Researcher: The target is a YdhG-like domain-containing protein from unclassified Candidatus Dadabacteria.

Target sequence: MTIDEYMAKVPAGRRGRVEEIMGRTRSWFPDARITIRYRIPTFVIGRNWVSVANQKGYVSVYTCSQEHIAPYIEKHPGIKHGTGCLNFRDRDEIDFGDLMEVVSRALTMKKA

Starting minibinder: SKEEERRRKLYAELIEKVKDIKDPEERFDAFMEKLLEKIPDEEAAAIIENLYLLEELRKLVAQ

Predicted starting complex, target first:
Amino acid sequence: MTIDEYMAKVPAGRRGRVEEIMGRTRSWFPDARITIRYRIPTFVIGRNWVSVANQKGYVSVYTCSQEHIAPYIEKHPGIKHGTGCLNFRDRDEIDFGDLMEVVSRALTMKKA
Amino acid sequence: SKEEERRRKLYAELIEKVKDIKDPEERFDAFMEKLLEKIPDEEAAAIIENLYLLEELRKLVAQ
Repeated sequence: MTIDEYMAKVPAGRRGRVEEIMGRTRSWFPDARITIRYRIPTFVIGRNWVSVANQKGYVSVYTCSQEHIAPYIEKHPGIKHGTGCLNFRDRDEIDFGDLMEVVSRALTMKKA
Repeated sequence: SKEEERRRKLYAELIEKVKDIKDPEERFDAFMEKLLEKIPDEEAAAIIENLYLLEELRKLVAQ
């Protein structure tokens, strides 16, 4: 499956949001490789990664650690999240300045 | 539970299908590709969202 094939399957009402997150991530980290991993778009630098996916109830940004998402959650305590991911419902605004910190941590912090 | 038992049987089946892949990272990725094809989207999302579950699956597949 290619990125274009993935995007074609995203519902029209969600596609713009996924594209914006991906576009900003590529602008912030132009050296990151983009691929499909676990059936979702994933940016990779070395062993570091961040993924973006449409889910049933939200658009998600996945990272490998609670440390990566913590700064966003602290500033936006009402946002839904997993143990290492942010889950943006359609009614949730995305603060891209704060999201940049999450993505930067995910792509640049040393992993165990 | 019945769902937990179904999942354990599925994991065992898929581990068998990827056991010949020598590289642990490649083996885990192959396992995940097969797993995500066989489960409902909401179950797949729950697995991907849970770092502890992903790490447990990685250990299980690495054996």

Modeller: All structures and binding changes here are computed predictions, not observations.

Researcher: Do D to L at position 29 and I to L at position 48 strengthen the binder's predicted binding?

Modeller: Yes, greatly, and both carry forward. The starting design has no reliable pose. Now L29, in the binder's second helix, rests against target R37 and Y38, while L48, in its third, meets target Y38 and Y62. Leucine plausibly suits these aromatic rings, though neither edit earns the credit alone.

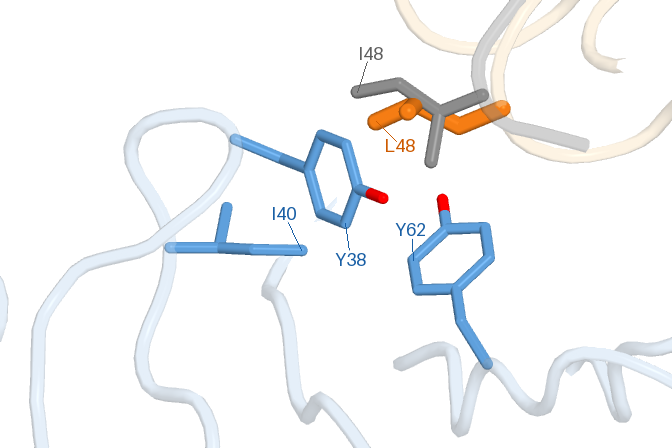
I to L at position 48 beside target Y38, I40 and Y62, with the old side chain gray, the new one orange and target residues blue. Dashes in these pictures mark polar contacts in a single prediction; a bond that most other predictions lack is treated as absent in the text.

Researcher: With E to K at position 37, A to H at 45 and L to F at 48, does the binder hold on more tightly?

Modeller: Seemingly not; its predicted grip loosens sharply. H45 adds hydrogen bonds to target Y58 and Y62, and F48 keeps leucine's partners. But K37 largely loses contact with target R39, perhaps through charge repulsion. Despite a new salt bridge from binder E25 to target R47, binder E33 loses its bridge to R39, and binder E49 its hydrogen bond to Y58.

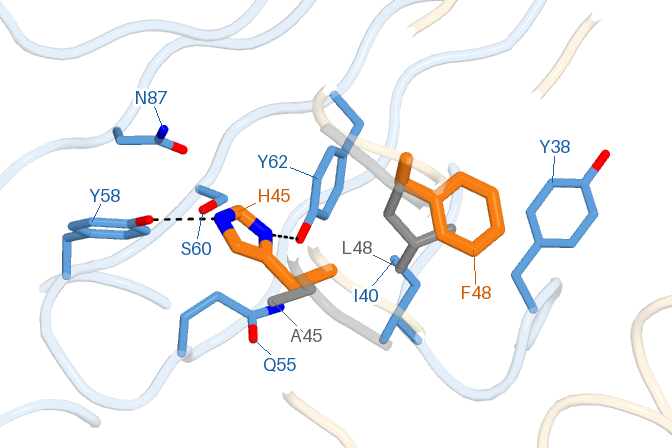
A to H at position 45 and L to F at 48, near target Y38, Q55, Y58 and Y62.

Researcher: What would you expect from F to V at position 28 and E to Q at 33?

Modeller: Probably much weaker binding, with no reliable pose. Glutamine lacks the charge that pairs E33 with target R39. F28 only grazes target Y38, but shrinking it might disturb the binder's own packing.

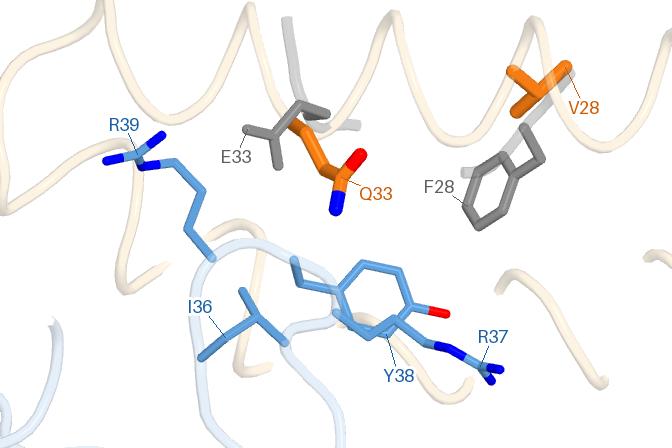
F to V at position 28 and E to Q at 33, near target R37, Y38 and R39.

Researcher: Does a design with E to K at position 37, E to Q at 49 and N to D at 50 retain less affinity than the best design so far?

Modeller: Yes, it is predicted to retain less. Q49 keeps the backbone hydrogen bonds to target T83 and the contact with C85, but swaps a hydrogen bond to Y58 for one to N87. Binder loop position 50 still just brushes T83. K37 stays against target R39, where like charges may be costly.

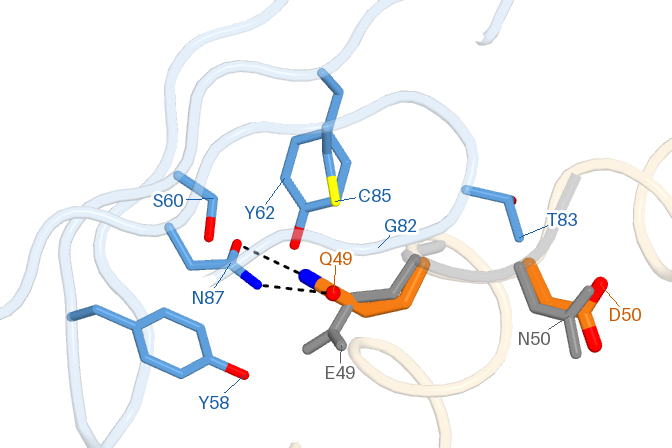
E to Q at position 49 and N to D at 50, near target Y58, T83 and N87.

Researcher: Do E to D at position 37, L to I at 48 and E to F at 49 strengthen binding?

Modeller: No, predicted binding gets much weaker, and the pose becomes uncertain. Phenylalanine cannot replace E49's side-chain hydrogen bond to target Y58, and isoleucine may fit target Y38 and Y62 less well. The effect of shortening the acid beside target R39 cannot be separated out.

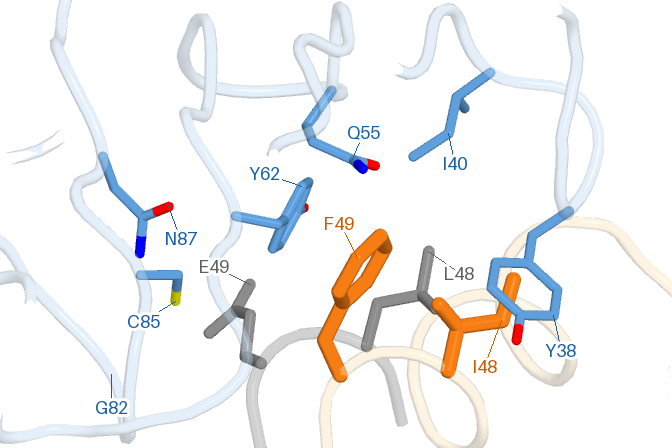
L to I at position 48 and E to F at 49, near target Y38, Y62 and N87.

Researcher: Does L to F at both positions 29 and 48 give a tighter hold?

Modeller: Seemingly not; the modelled grip loosens. F48 still meets target Y38 and Y62, but F29 keeps only Y38, losing target R37, and binder E37 comes off target R39. The bulkier rings may shift how the helices sit.

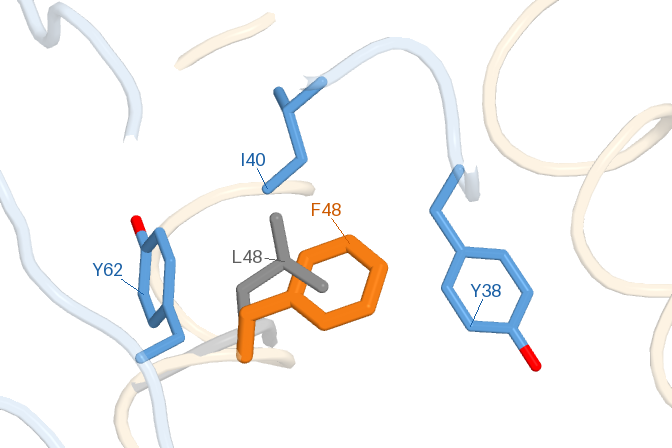
L to F at position 48, beside target Y38, I40 and Y62.

Researcher: What might L to N at position 29, E to D at 37 and E to R at 42 do?

Modeller: Probably weaken binding a great deal. N29 trades leucine's packing for a hydrogen bond to target Y38. D37 gains a salt bridge to target R39, but binder E33 loses its own. Position 42, previously without a steady partner, now puts a positive charge near target K56, which may repel it.

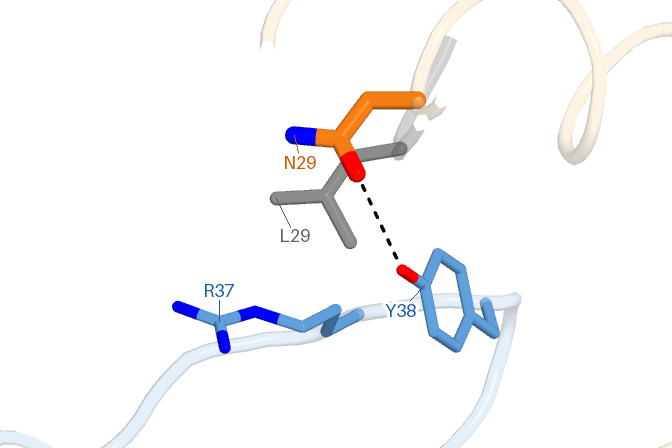
L to N at position 29, beside target R37 and Y38.

Researcher: Do L to I at position 48 and E to A at 49 leave less affinity?

Modeller: Yes, far less is predicted, with no dependable pose. Isoleucine branches closer to the backbone, which may spoil the fit against target Y38 and Y62, while alanine removes the group that bonds to target Y58.

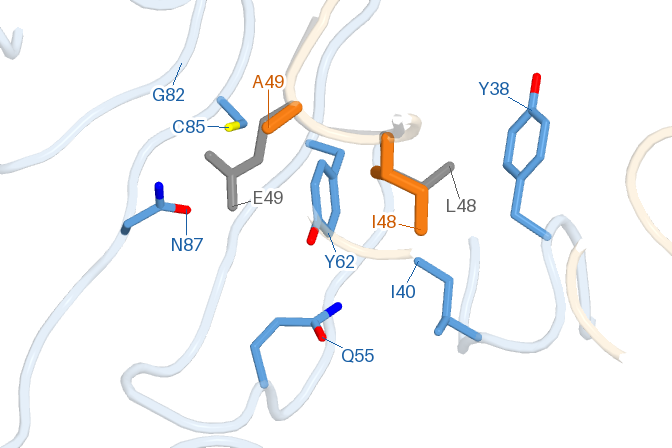
L to I at position 48 and E to A at 49, laid onto the earlier pose near target Y38, Y62 and N87.

Researcher: Do E to Y at position 37, E to D at 42 and L to M at 48 strengthen binding?

Modeller: No, computed binding gets weaker. Y37 stays against target R39 and adds a hydrogen bond, position 42 still has no steady partner, and M48 meets the same target tyrosines as leucine. These contacts don't explain the decline.

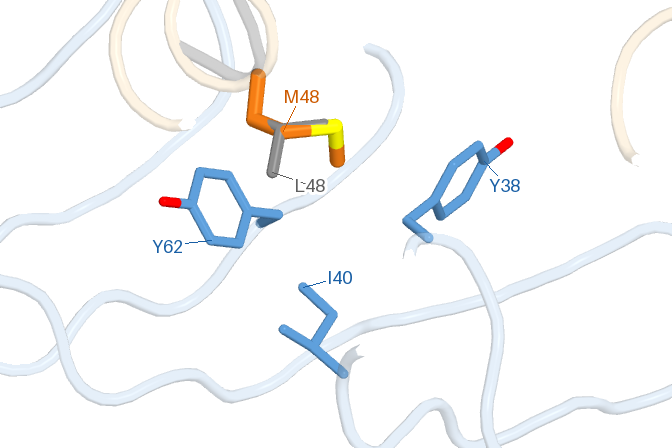
L to M at position 48, beside target Y38, I40 and Y62.

Researcher: Does the binder grip more tightly with L to R at position 29, E to P at 33 and E to K at 49?

Modeller: Seemingly not; the predicted grip is far looser and the placement unreliable. Arginine brings a like charge toward target R37, proline removes the acid paired with target R39 and may kink the helix, and lysine reverses the charge beside target Y58.

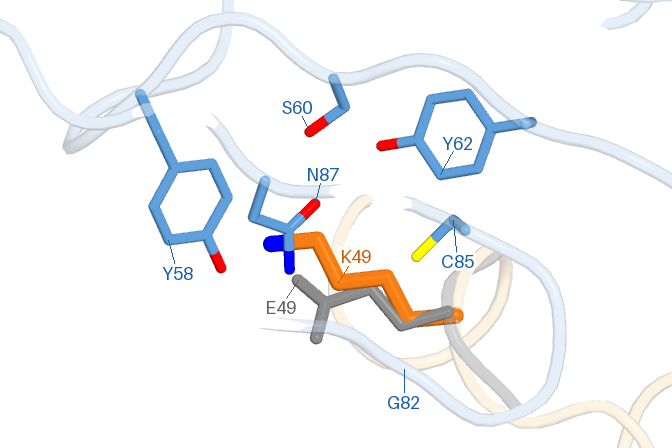
E to K at position 49, laid onto the earlier pose near target Y58, C85 and N87.

Researcher: What do you expect from L to D at position 29 and L to E at 48?

Modeller: Probably a large loss of binding, and no pose can be trusted. Both leucines that lie against target Y38 become acids, and burying charge against an aromatic ring is likely costly.

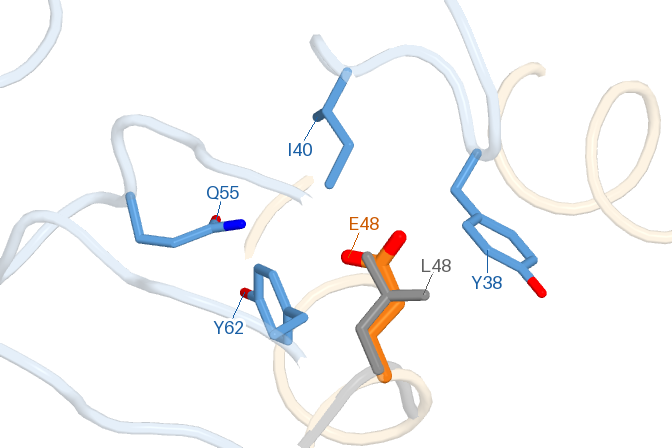
L to E at position 48, laid onto the earlier pose near target Y38, I40 and Y62.

Researcher: Is less affinity retained with K to E at position 9, E to D at 33 and A to F at 45?

Modeller: Yes, much less in the prediction. Position 9, in the first helix, has no steady target contact either way. D33 only skims target R39, losing the salt bridge. F45 presses on target Q55, which alanine hardly reaches, and binder E49 switches its hydrogen bond from target Y58 to Q55. The large ring may be displacing its neighbours.

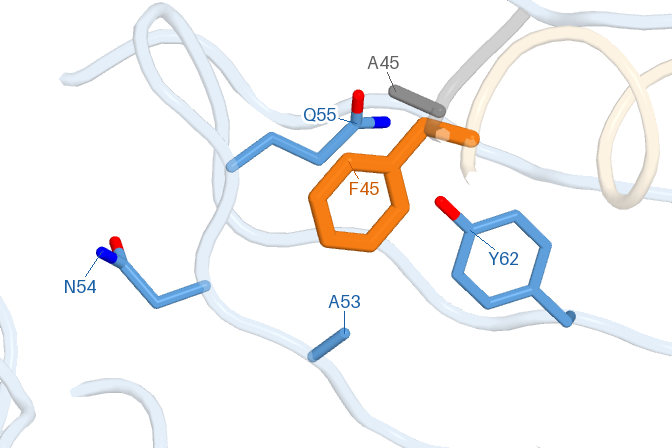
A to F at position 45, near target Q55 and Y62.

Researcher: Do E to L at position 37 and N to W at 50 strengthen binding?

Modeller: No, modelled binding gets far weaker, without a settled pose. Leucine removes an acid beside target R39, and tryptophan may crowd a binder loop that only brushes target T83.

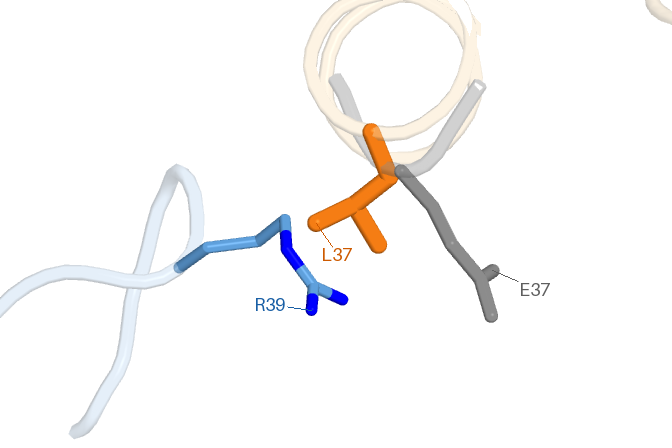
E to L at position 37, laid onto the earlier pose beside target R39.

Researcher: Do E to D at position 33, A to T at 45 and L to A at 51 tighten the hold?

Modeller: Seemingly yes; the predicted grip is tighter, and all three carry forward. Unlike alanine, T45 nestles against target Q55 and hydrogen-bonds to it. A51, in the fourth helix, gives up packing on target S65, T83 and G84, but keeps C64 and a backbone hydrogen bond to T83. Binder L54 now reaches target W49, and binder L36 gains a backbone hydrogen bond to target R39.

There are costs: binder positions 33 and 37 lose their hold on R39, and binder E49 loses a hydrogen bond to T83. The smaller A51 may let the binder settle differently, but no edit is isolated.

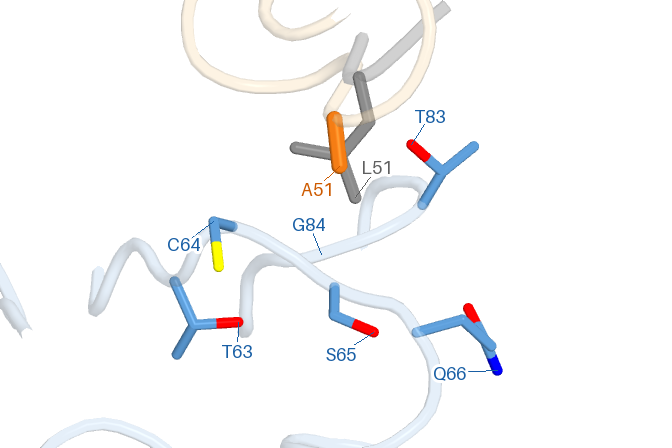
L to A at position 51, near target C64, S65, T83 and G84.

Researcher: What would L to D at position 36, E to S at 37 and L to I at 48 do?

Modeller: Probably weaken binding greatly against the new best design so far. D36 keeps its contacts with target R39 but loses target Y38, and S37, like the glutamate, scarcely reaches R39. I48 keeps both tyrosines, and binder E49 gains contact with target Y62. Lost nonpolar cover on Y38 is a plausible cause.

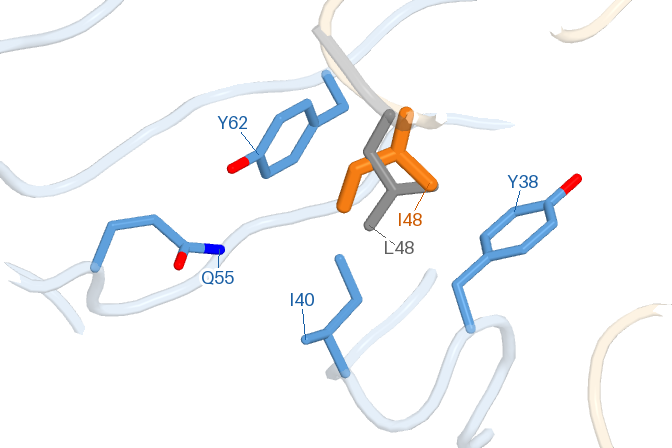
L to I at position 48, near target Y38, I40 and Y62.

Researcher: Do L to D at position 29 and T to A at 45 leave less affinity?

Modeller: Yes, far less is expected. D29 forms a salt bridge with target R37 but leaves Y38. A45 loses the hydrogen bond to target Q55, and binder L36 loses its backbone bond to target R39. The new charge pair apparently cannot compensate.

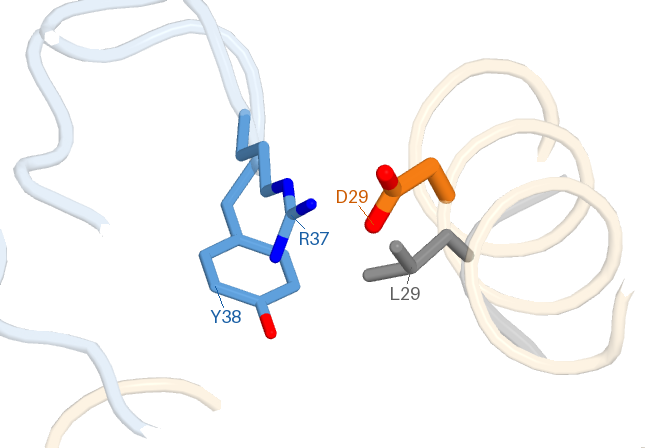
L to D at position 29, beside target R37 and Y38.

Researcher: Do E to K at position 3, L to W at 36 and E to D at 37 strengthen binding?

Modeller: Yes, predicted binding strengthens, and all three are kept. W36 lies against target Y38 and R39 as leucine does, and hydrogen-bonds to Y38's backbone in place of the backbone bond to R39. D37 turns a glancing contact into a salt bridge with R39, and binder D33 gains both a salt bridge and a backbone hydrogen bond there. Position 3 has no steady target contact either way. Both aspartates also appear in losing designs, so their value probably depends on their neighbours.

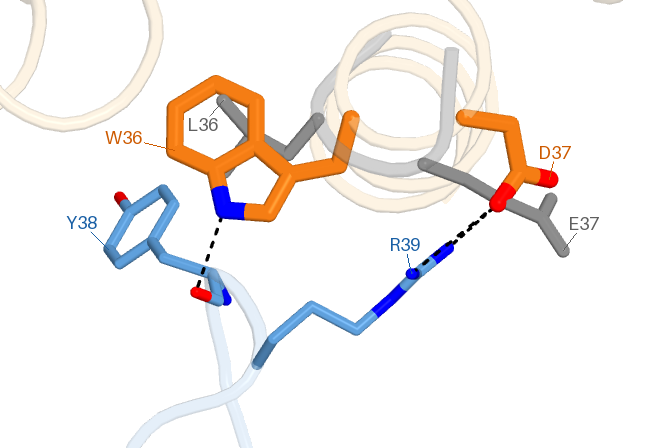
L to W at position 36 and E to D at 37, beside target Y38 and R39.

Researcher: Which design is best overall?

Modeller: That last one, with a confidently modelled interface and far stronger predicted binding than the start.

Its sequence: SKKEERRRKLYAELIEKVKDIKDPEERFLAFMDKLWDKIPDEEATAILENAYLLEELRKLVAQ

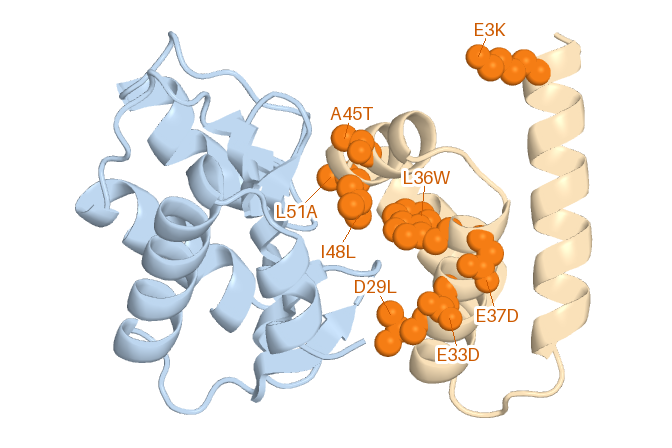
The final complex, with the target pale blue, the binder pale orange and side chains that differ from the start as orange spheres.

Researcher: What does this target want from a binder?

Modeller: The predictions favor nonpolar cover around target Y38, supplied by binder F28, L29, M32, W36, L48 and L54, with L48 also meeting target Y62 and L54 target W49. They favor acids facing the target's arginines: E25 for R37, and D33 and D37 for R39.

They also favor a small polar T45 for target Q55, and E49 for hydrogen bonds to target Y58, N87 and the T83 backbone. A compact A51 sits against target C64, with binder Y52 on T83.

Although the edits come in groups, the predictions argue against replacing leucine at binder position 29 or 48, bulky rings at 45, losing glutamate at 49, and positive charges facing the target's arginines. An added hydrogen bond or salt bridge does not appear to repay lost packing on Y38.